# A minibinder for a helix and strand of a TonB domain

A single threonine stood out at this site, perched on a helix of the target and ringed by aromatic, aliphatic and acidic side chains of the binder. The target was a TonB C-terminal domain-containing protein from Hymenobacter, and its partner was a minibinder of 64 residues. All structures and binding outcomes here were predicted by a model, and none was measured in an experiment.

Target: MRLILLGLLLLSSVAGRAQTIGKHYTFEAIDRQIEGKVQVSYALDRQGRVIPDSTRVLQGLGYGLDARAVQVINDPATLVIPPTALALARRSEQPARFTAPVVFALKDLSPRDWSDYYVLKGDKALAEANPARALSYYDLALGRYKKNGQACAGMAKAFTSQGKPEEAAKYTELANKYSMAVR

Starting binder: MNEDEAKKFLEKKFGKVEILYYFLYDDPKTGETLYFVDFEANGSEYVFIVNQQDPSKWKIERLD

Folding the sequences together gives this model.
Amino acid sequence: MRLILLGLLLLSSVAGRAQTIGKHYTFEAIDRQIEGKVQVSYALDRQGRVIPDSTRVLQGLGYGLDARAVQVINDPATLVIPPTALALARRSEQPARFTAPVVFALKDLSPRDWSDYYVLKGDKALAEANPARALSYYDLALGRYKKNGQACAGMAKAFTSQGKPEEAAKYTELANKYSMAVR
Amino acid sequence: MNEDEAKKFLEKKFGKVEILYYFLYDDPKTGETLYFVDFEANGSEYVFIVNQQDPSKWKIERLD
Repeated sequence: MRLILLGLLLLSSVAGRAQTIGKHYTFEAIDRQIEGKVQVSYALDRQGRVIPDSTRVLQGLGYGLDARAVQVINDPATLVIPPTALALARRSEQPARFTAPVVFALKDLSPRDWSDYYVLKGDKALAEANPARALSYYDLALGRYKKNGQACAGMAKAFTSQGKPEEAAKYTELANKYSMAVR
Repeated sequence: MNEDEAKKFLEKKFGKVEILYYFLYDDPKTGETLYFVDFEANGSEYVFIVNQQDPSKWKIERLD
């Protein structure tokens, strides 16, 4: 019972968080080079707050992006309310309904976002027992963001798998150093 | 009207235009769908309000 619970907790935690890149992109969408706009409808109260459960996708992109667009709209930290929309909401006797796009563009990904994407590619190669391919992806990750502690940890795992303990130890040390800075 | 069409229309009138925000608003009293385009031109902020049913009601208002 405890081992099954711990395994489920670990798998759920890693899978859920490892698939988000940047603010709201998904690994699958980046991997398939999906770009575009998710058209989202929502209602505002008179204070400019999204009314719970009012958010709907009118035109989606798939690949997990539709759910992320809903999260962007429903999160006060990420939702930007235009002043003109707020003015309409304040004047309305009923909740005001709006439709706006959530934009997904690969050009908006930072070097760190790309680095995190390549870490996931490397992790997939390790899961497929291909440490040489994993090293190539982790190198790409470090080329985008040289202080990516997760990329260094992946390098260490790949070198251990190849029987290269000196290289693994080097990257283990870097992983420890940079994991404190990743936050 | 869509974002690209709105920008081209505004550029004819103002020259260089930067779109700040855009959204659709469903007016519950009239049943009209209004497209709001907040933009900046020549150092000032404006809104273009596009009535989707009646082009004679299109208007541009200065916000600042």

That threonine was T84. Nearby, the binder's first strand paired its backbone with target R97 and T99, while its aromatic side chains covered target P82, L88 and F98. Each round applied a set of changes to the incumbent, the best design up to that point.

## Round 1: E3L, V47H, L63K

Binder E3, on the first helix, formed a salt bridge with target K37, while V47 on the third strand and L63 in the tail rested against target T84. Changing them to leucine, histidine and lysine was predicted to be deleterious, so the starting design stayed.

H47 hydrogen-bonded to T84, as did binder Y21, but L3 only grazed K37 and K63 found no lasting partner. The new bonds may not have repaid the lost charge pair and packing.

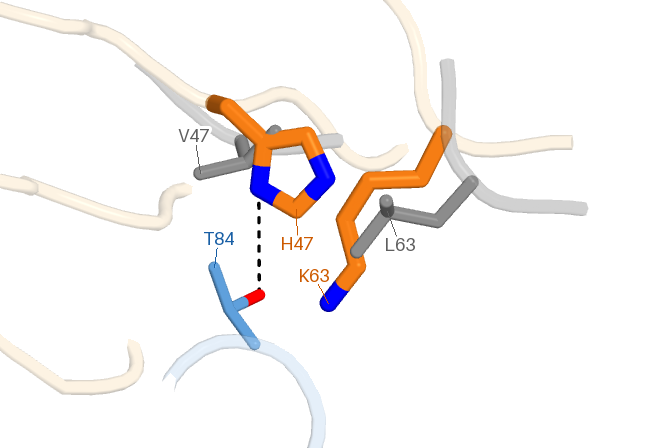
V47H and L63K beside target T84, with old side chains in gray, new ones in orange and target residues in blue. These views use one predicted model apiece and draw its polar contacts as dashes; a bond that most other predictions lack is treated as absent in the text.

## Round 2: E3D, D26G, L63Q

These changes shortened the acid paired with target K37, put glycine where the first strand bonded to the backbone of target R97, and made the leucine against T84 polar. The variant came out behind in the prediction and was dropped.

D3 kept the salt bridge, but G26 lost the backbone bond and Q63 scarcely reached T84. Glycine's flexibility probably loosened the end of the strand.

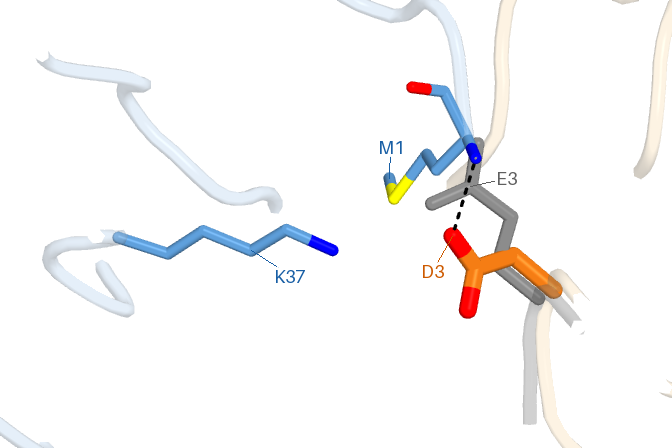
E3D with target M1 and K37.

## Round 3: F23Y, P28L

Binder F23, midway along the first strand, lay among target P82, T84, A85, L88 and F98. It received a hydroxyl, while loop residue P28, against target Q94, became leucine. The predicted effect was positive, and both changes entered the incumbent.

Y23 gave up L88 but hydrogen-bonded to T84 and the backbone of A85, whereas L28 merely brushed Q94 and P95. Tyrosine plausibly suited a nonpolar hollow with a polar rim, although its effect was not isolated.

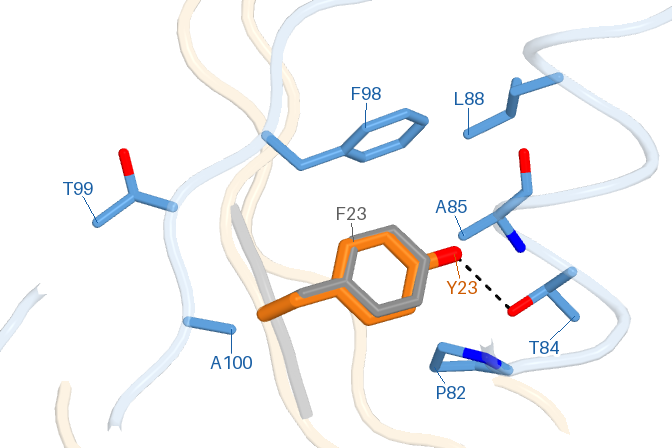
F23Y among target P82, T84, A85, L88 and F98.

## Round 4: Y21F, L24V

On the binder's first strand, Y21 covered target V80, P82 and P83, and L24 met target T99 through both backbone and side chain. Trimming them to phenylalanine and valine was predicted to destabilize the complex, and the incumbent stood.

The binder shifted, with F21 keeping the same neighbors and V24 retaining only the backbone bond. These modest differences did not clearly explain the loss.

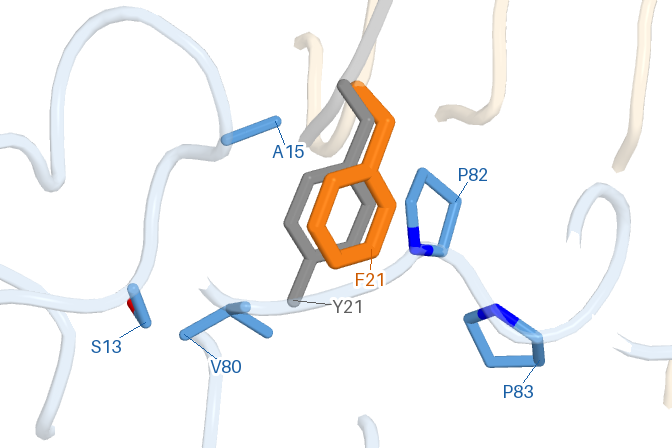
Y21F near target V80, P82 and P83, with the old binder superimposed on the new pose.

## Round 5: Y21R, L24D, Y25D

Charged residues replaced binder Y21 beside the target's prolines, L24 against T99, and Y25 against L88 and F98. The prediction put this variant far behind, and it was discarded.

The model could not place the binder reliably. A likely cause was the cost of stripping water from charges on a largely nonpolar surface, though no single change could be blamed.

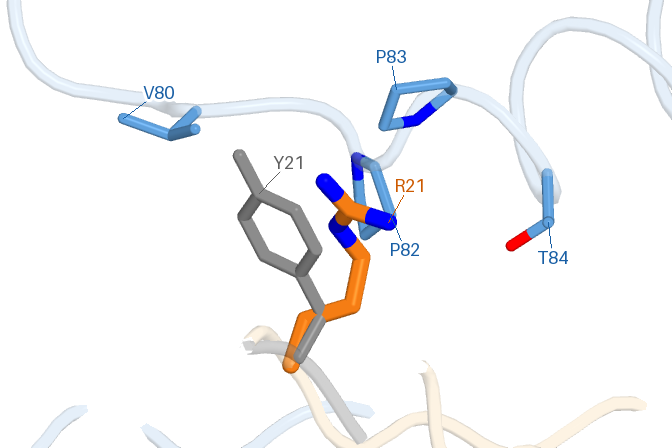
Y21R near target V80, P82, P83 and T84, with the variant overlaid on the earlier pose.

## Round 6: Y21W, L24F, L28Y

Larger aromatic side chains went in for binder Y21, on target V80, P82 and P83, for L24, on T99, and for L28, at the edge of Q94 and P95. Together they were predicted to be harmful, and none was kept.

In an altered pose, W21 lost V80 and F24 held T99. Y28 lay against Q94 and hydrogen-bonded to the backbone of target E93. Extra bulk on the strand may have disturbed the fit more than the loop contacts could offset.

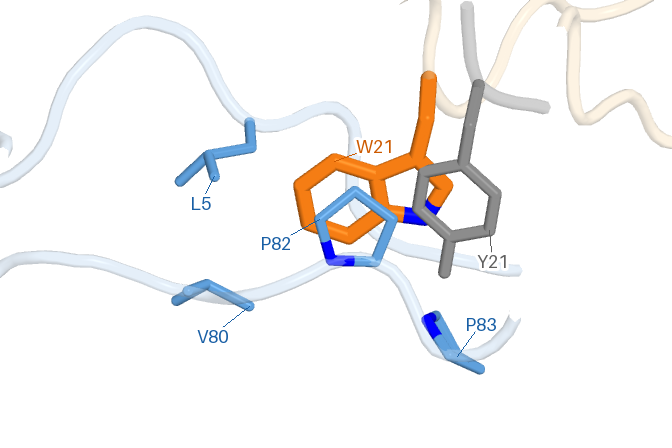
Y21W with target L5, V80, P82 and P83.

## Round 7: D26L, L28G

Binder D26, the backbone partner of target R97, became leucine, and L28, lightly touching Q94 and P95, became glycine. The predicted effect was strongly negative, leaving the incumbent in place.

L26 kept the backbone bond and added packing against R97, while G28 had no stable contact and the binder moved. The contacts hardly accounted for so large a loss; perhaps the loop's preferred shape had changed.

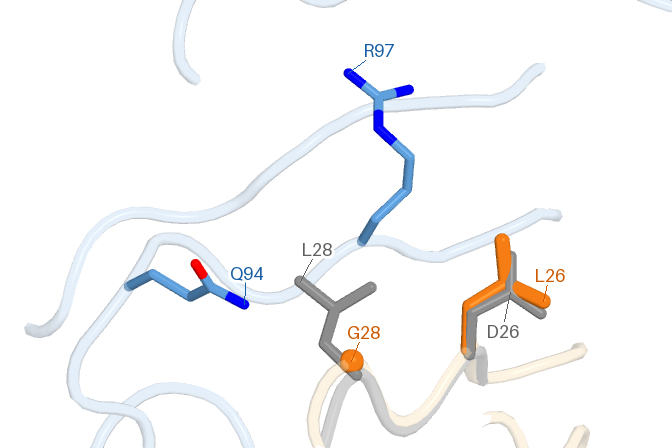
D26L and L28G near target Q94 and R97, with the old binder superimposed on the new pose.

## Round 8: Y23E, L24Q, Y25F

This round altered the middle of the binder's first strand, where Y23 bonded to target T84 and A85, L24 paired with T99, and Y25 covered L88 and F98. The changes were predicted to be severely deleterious and were rejected.

No dependable pose emerged. The likeliest culprit was glutamate 23, which put a charge where a ring had lain against target P82 and F98, but the changes were not separated.

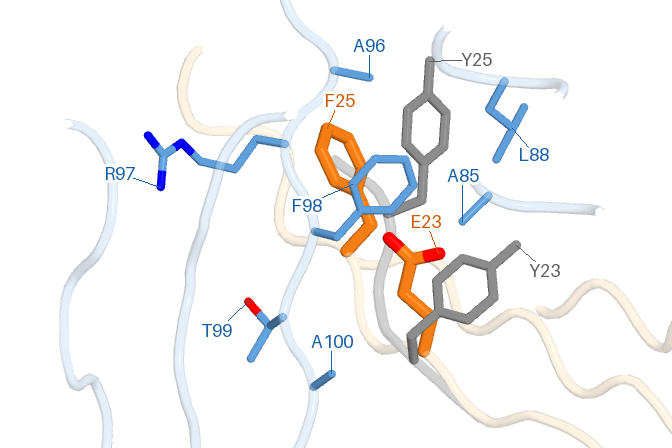
Y23E and Y25F near target A85, L88 and F98, with the variant overlaid on the earlier pose.

## Round 9: Y22D, Y25F, E45K

Binder Y22, which hydrogen-bonded to target K37 and leaned on P101, became aspartate. Y25, against target L88 and F98, lost its hydroxyl, and E45, on the third strand without a steady contact, reversed its charge. This combination came out ahead in the prediction and became the incumbent.

F25 preserved the packing, D22 only skimmed target A100 and P101, and binder Y23 now reached A100. Phenylalanine may have suited its nonpolar neighbors better, though either charge change could also have contributed.

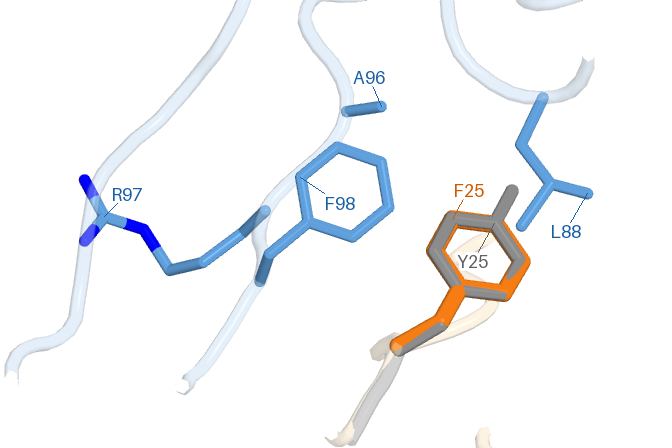
Y25F with target L88, A96, R97 and F98, the old binder superimposed on the new pose.

## Round 10: Y23F, F25L

Binder Y23, hydrogen-bonded to target T84 and A85, reverted to phenylalanine, and F25, on L88 and F98, became leucine. The pair was predicted to destabilize the complex greatly and was not adopted.

F23 lost the hydrogen bonds but regained L88, and L25 touched the same residues as its predecessor. Leucine may have covered them less fully than a flat ring, a difference that the identity of its neighbors would not reveal.

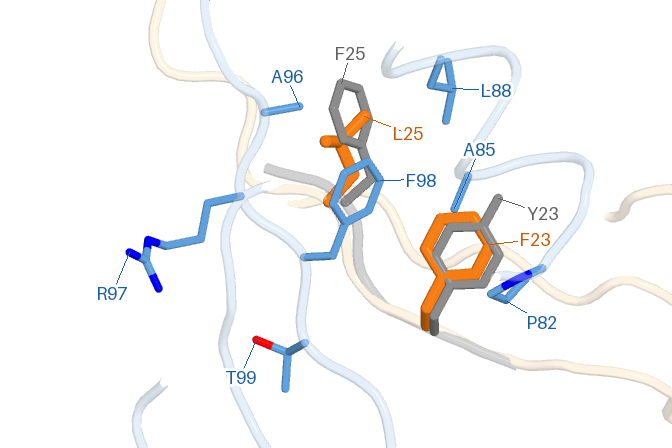
Y23F and F25L among target P82, A85, L88 and F98.

## Round 11: Y23F, L28Y

The binder hydroxyl facing target T84 and A85 was removed again, this time alongside tyrosine for L28, which bordered Q94 and P95. The result was predicted to be about neutral, and the incumbent was retained.

F23 packed as in the previous round, Y28 settled against Q94, and binder K29 gained a salt bridge with target E93. Either these gains balanced the lost hydrogen bonds or the hydroxyl mattered little. The comparison pointed to F25L as the main liability in round 10.

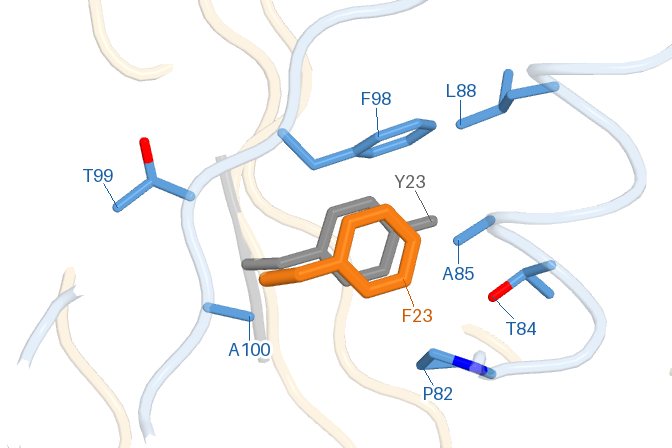
Y23F with target P82, T84, A85, L88 and F98.

## Round 12: D22A, L28H, F36A

Binder D22, marginally touching target A100 and P101, became alanine, and L28, near Q94 and P95, became histidine. F36, which reached target L88 from the second strand, was cut back to alanine. In the prediction the variant fell far behind, and it was set aside.

Its placement was too uncertain for contacts to be read. Removing the F36 ring could have both uncovered L88 and weakened the binder's own sheet.

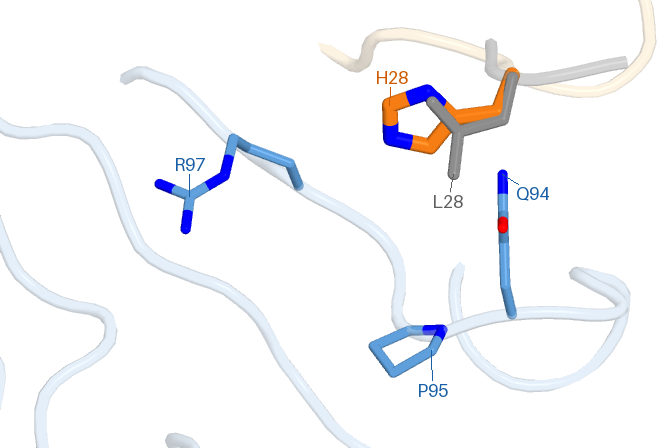
L28H near target Q94, P95 and R97.

## Round 13: D26T, L63M

Threonine replaced binder D26 opposite target R97, and methionine replaced L63 against T84. These changes were predicted to be very harmful, so the incumbent remained.

The backbone bond to R97 survived, while M63 made only glancing contact with T84. Looser packing there may have contributed, but the size of the loss went unexplained.

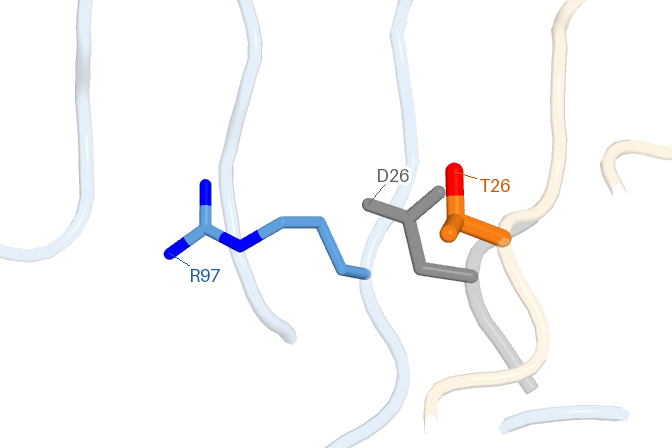
D26T beside target R97.

## Round 14: L28P, Q53E, P55S

All these changes lay in binder loops. L28, grazing target Q94 and P95, returned to proline, while Q53 and P55 had no regular partner on the target. The set was predicted to be beneficial and was carried forward.

None of the new residues made a steady contact, so the interface offered no direct explanation. An effect on loop shape or overall charge was possible.

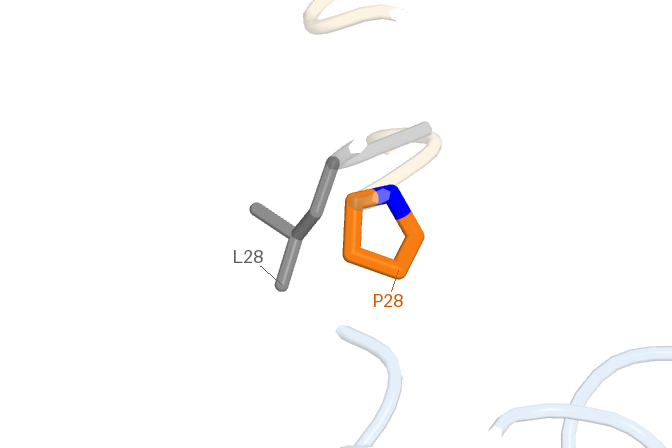
L28P, with the old binder superimposed on the new pose and no target residue near enough to draw.

## Round 15: D26P, D38N, R62Y

Binder D26, paired with target R97, became proline. D38, hydrogen-bonded to target T84 from the second strand, became asparagine, and R62, on the fourth strand with no lasting contact, became tyrosine. A large negative effect was predicted, and the changes were abandoned.

The model found no trustworthy arrangement. Proline lacks an amide hydrogen and restricts the backbone, so it may have broken the strand pairing, although D38N could also have hurt.

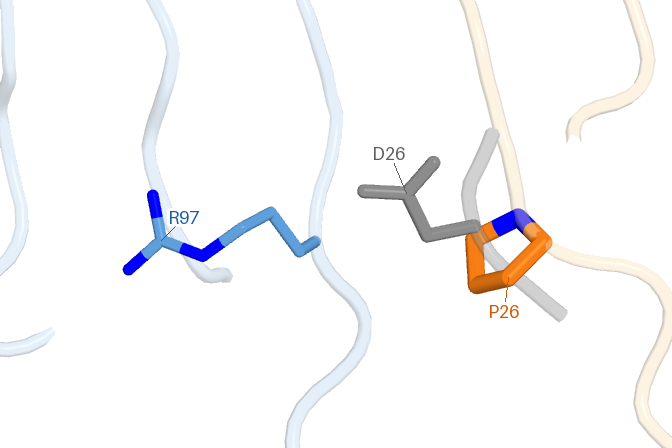
D26P beside target R97, with the variant overlaid on the earlier pose.

## Round 16: L24I, D26Q, K45A

Binder L24 and D26, the backbone partners of target T99 and R97, became isoleucine and glutamine, and K45, outside the interface, became alanine. The changes were predicted to be essentially harmless but brought no advantage, so the incumbent held.

Both backbone bonds persisted. I24 lost side-chain packing on T99 while Q26 gained some on R97, possibly an even trade. Aspartate was evidently not indispensable at position 26.

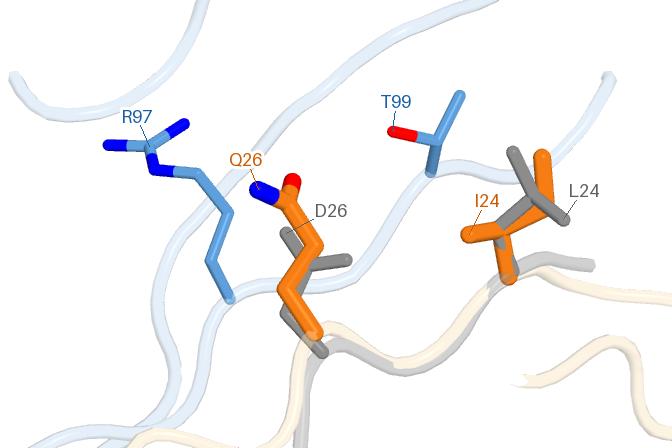
L24I and D26Q with target R97 and T99.

## Round 17: F25M, L63Y, D64K

Methionine replaced binder F25, which by now lay against target L88, A96 and F98. L63, on T84, became tyrosine, and the free terminal D64 became lysine. The variant came out far behind in the prediction and was not kept.

M25 reached L88 and F98 but lost A96, Y63 still rested on T84, and K64 stayed unengaged. As in round 10, losing the ring at position 25 was a plausible cause, though the tail changes could not be excluded.

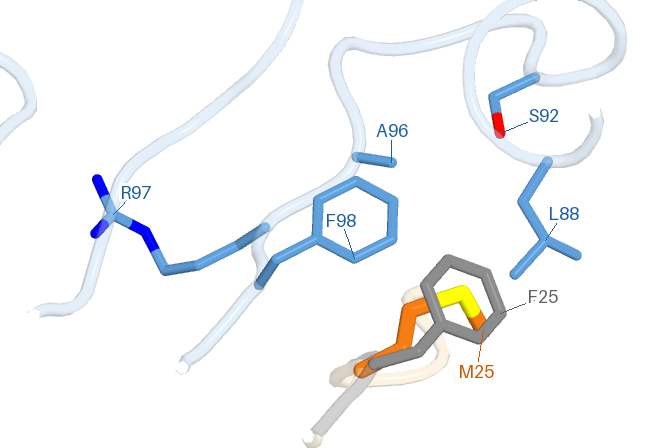
F25M among target L88, S92, A96 and F98.

## Round 18: Y21F, D38T

In the incumbent, binder Y21 hydrogen-bonded to target R17 and covered V80 and P82, while D38 bonded to T84. Changing them to phenylalanine and threonine was predicted to destabilize the complex, and neither change was adopted.

Both hydrogen bonds vanished and the pose moved, drawing binder L63 away from T84. New packing, including F21 against target A15, apparently did not make up for these losses.

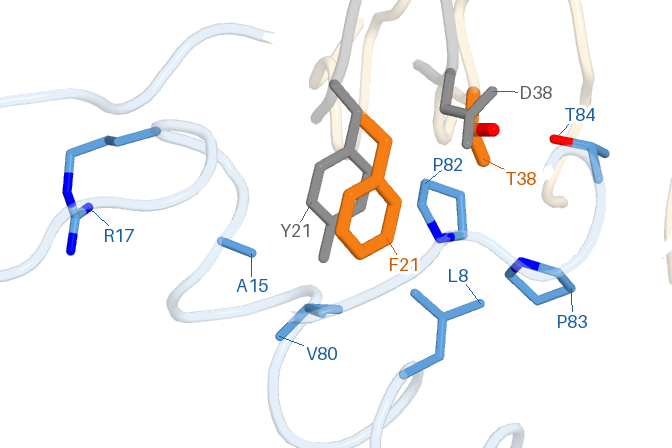
Y21F and D38T with target A15, R17, V80, P82 and T84.

## The resulting design and what the target favored

The best design was the incumbent from round 14: MNEDEAKKFLEKKFGKVEILYDYLFDDPKTGETLYFVDFEANGSKYVFIVNQEDSSKWKIERLD

It carried Y22D, F23Y, Y25F, E45K, Q53E and P55S, and came out far ahead of the start in the prediction, with a confidently modelled interface.

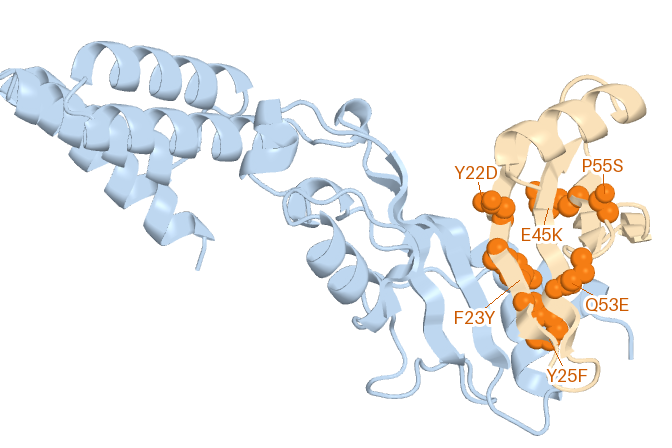
The final complex, with the target in pale blue, the binder in pale orange and side chains that differ from the start as orange spheres.

The predictions favored a binder strand that paired with target T99 and R97 through positions 24 and 26 and presented aromatic rings to the adjoining surface. Tyrosine was preferred at 21, by target R17, V80 and P82. Position 23 took tyrosine between the target's helix and strand, with phenylalanine a possible alternative, and 25 took phenylalanine against L88, A96 and F98. Around this core, the best design kept F36 on target L88, an acid at 3 for K37, and D38, V47 and L63 around T84.

The predictions disfavored combinations that put charges at 21 or 23 to 25, removed the ring at 25 or 36, or replaced L63. At 26, glutamine was tolerated, whereas variants with glycine, proline, leucine or threonine fell behind. Because the changes always came in groups, each of these preferences remained an inference.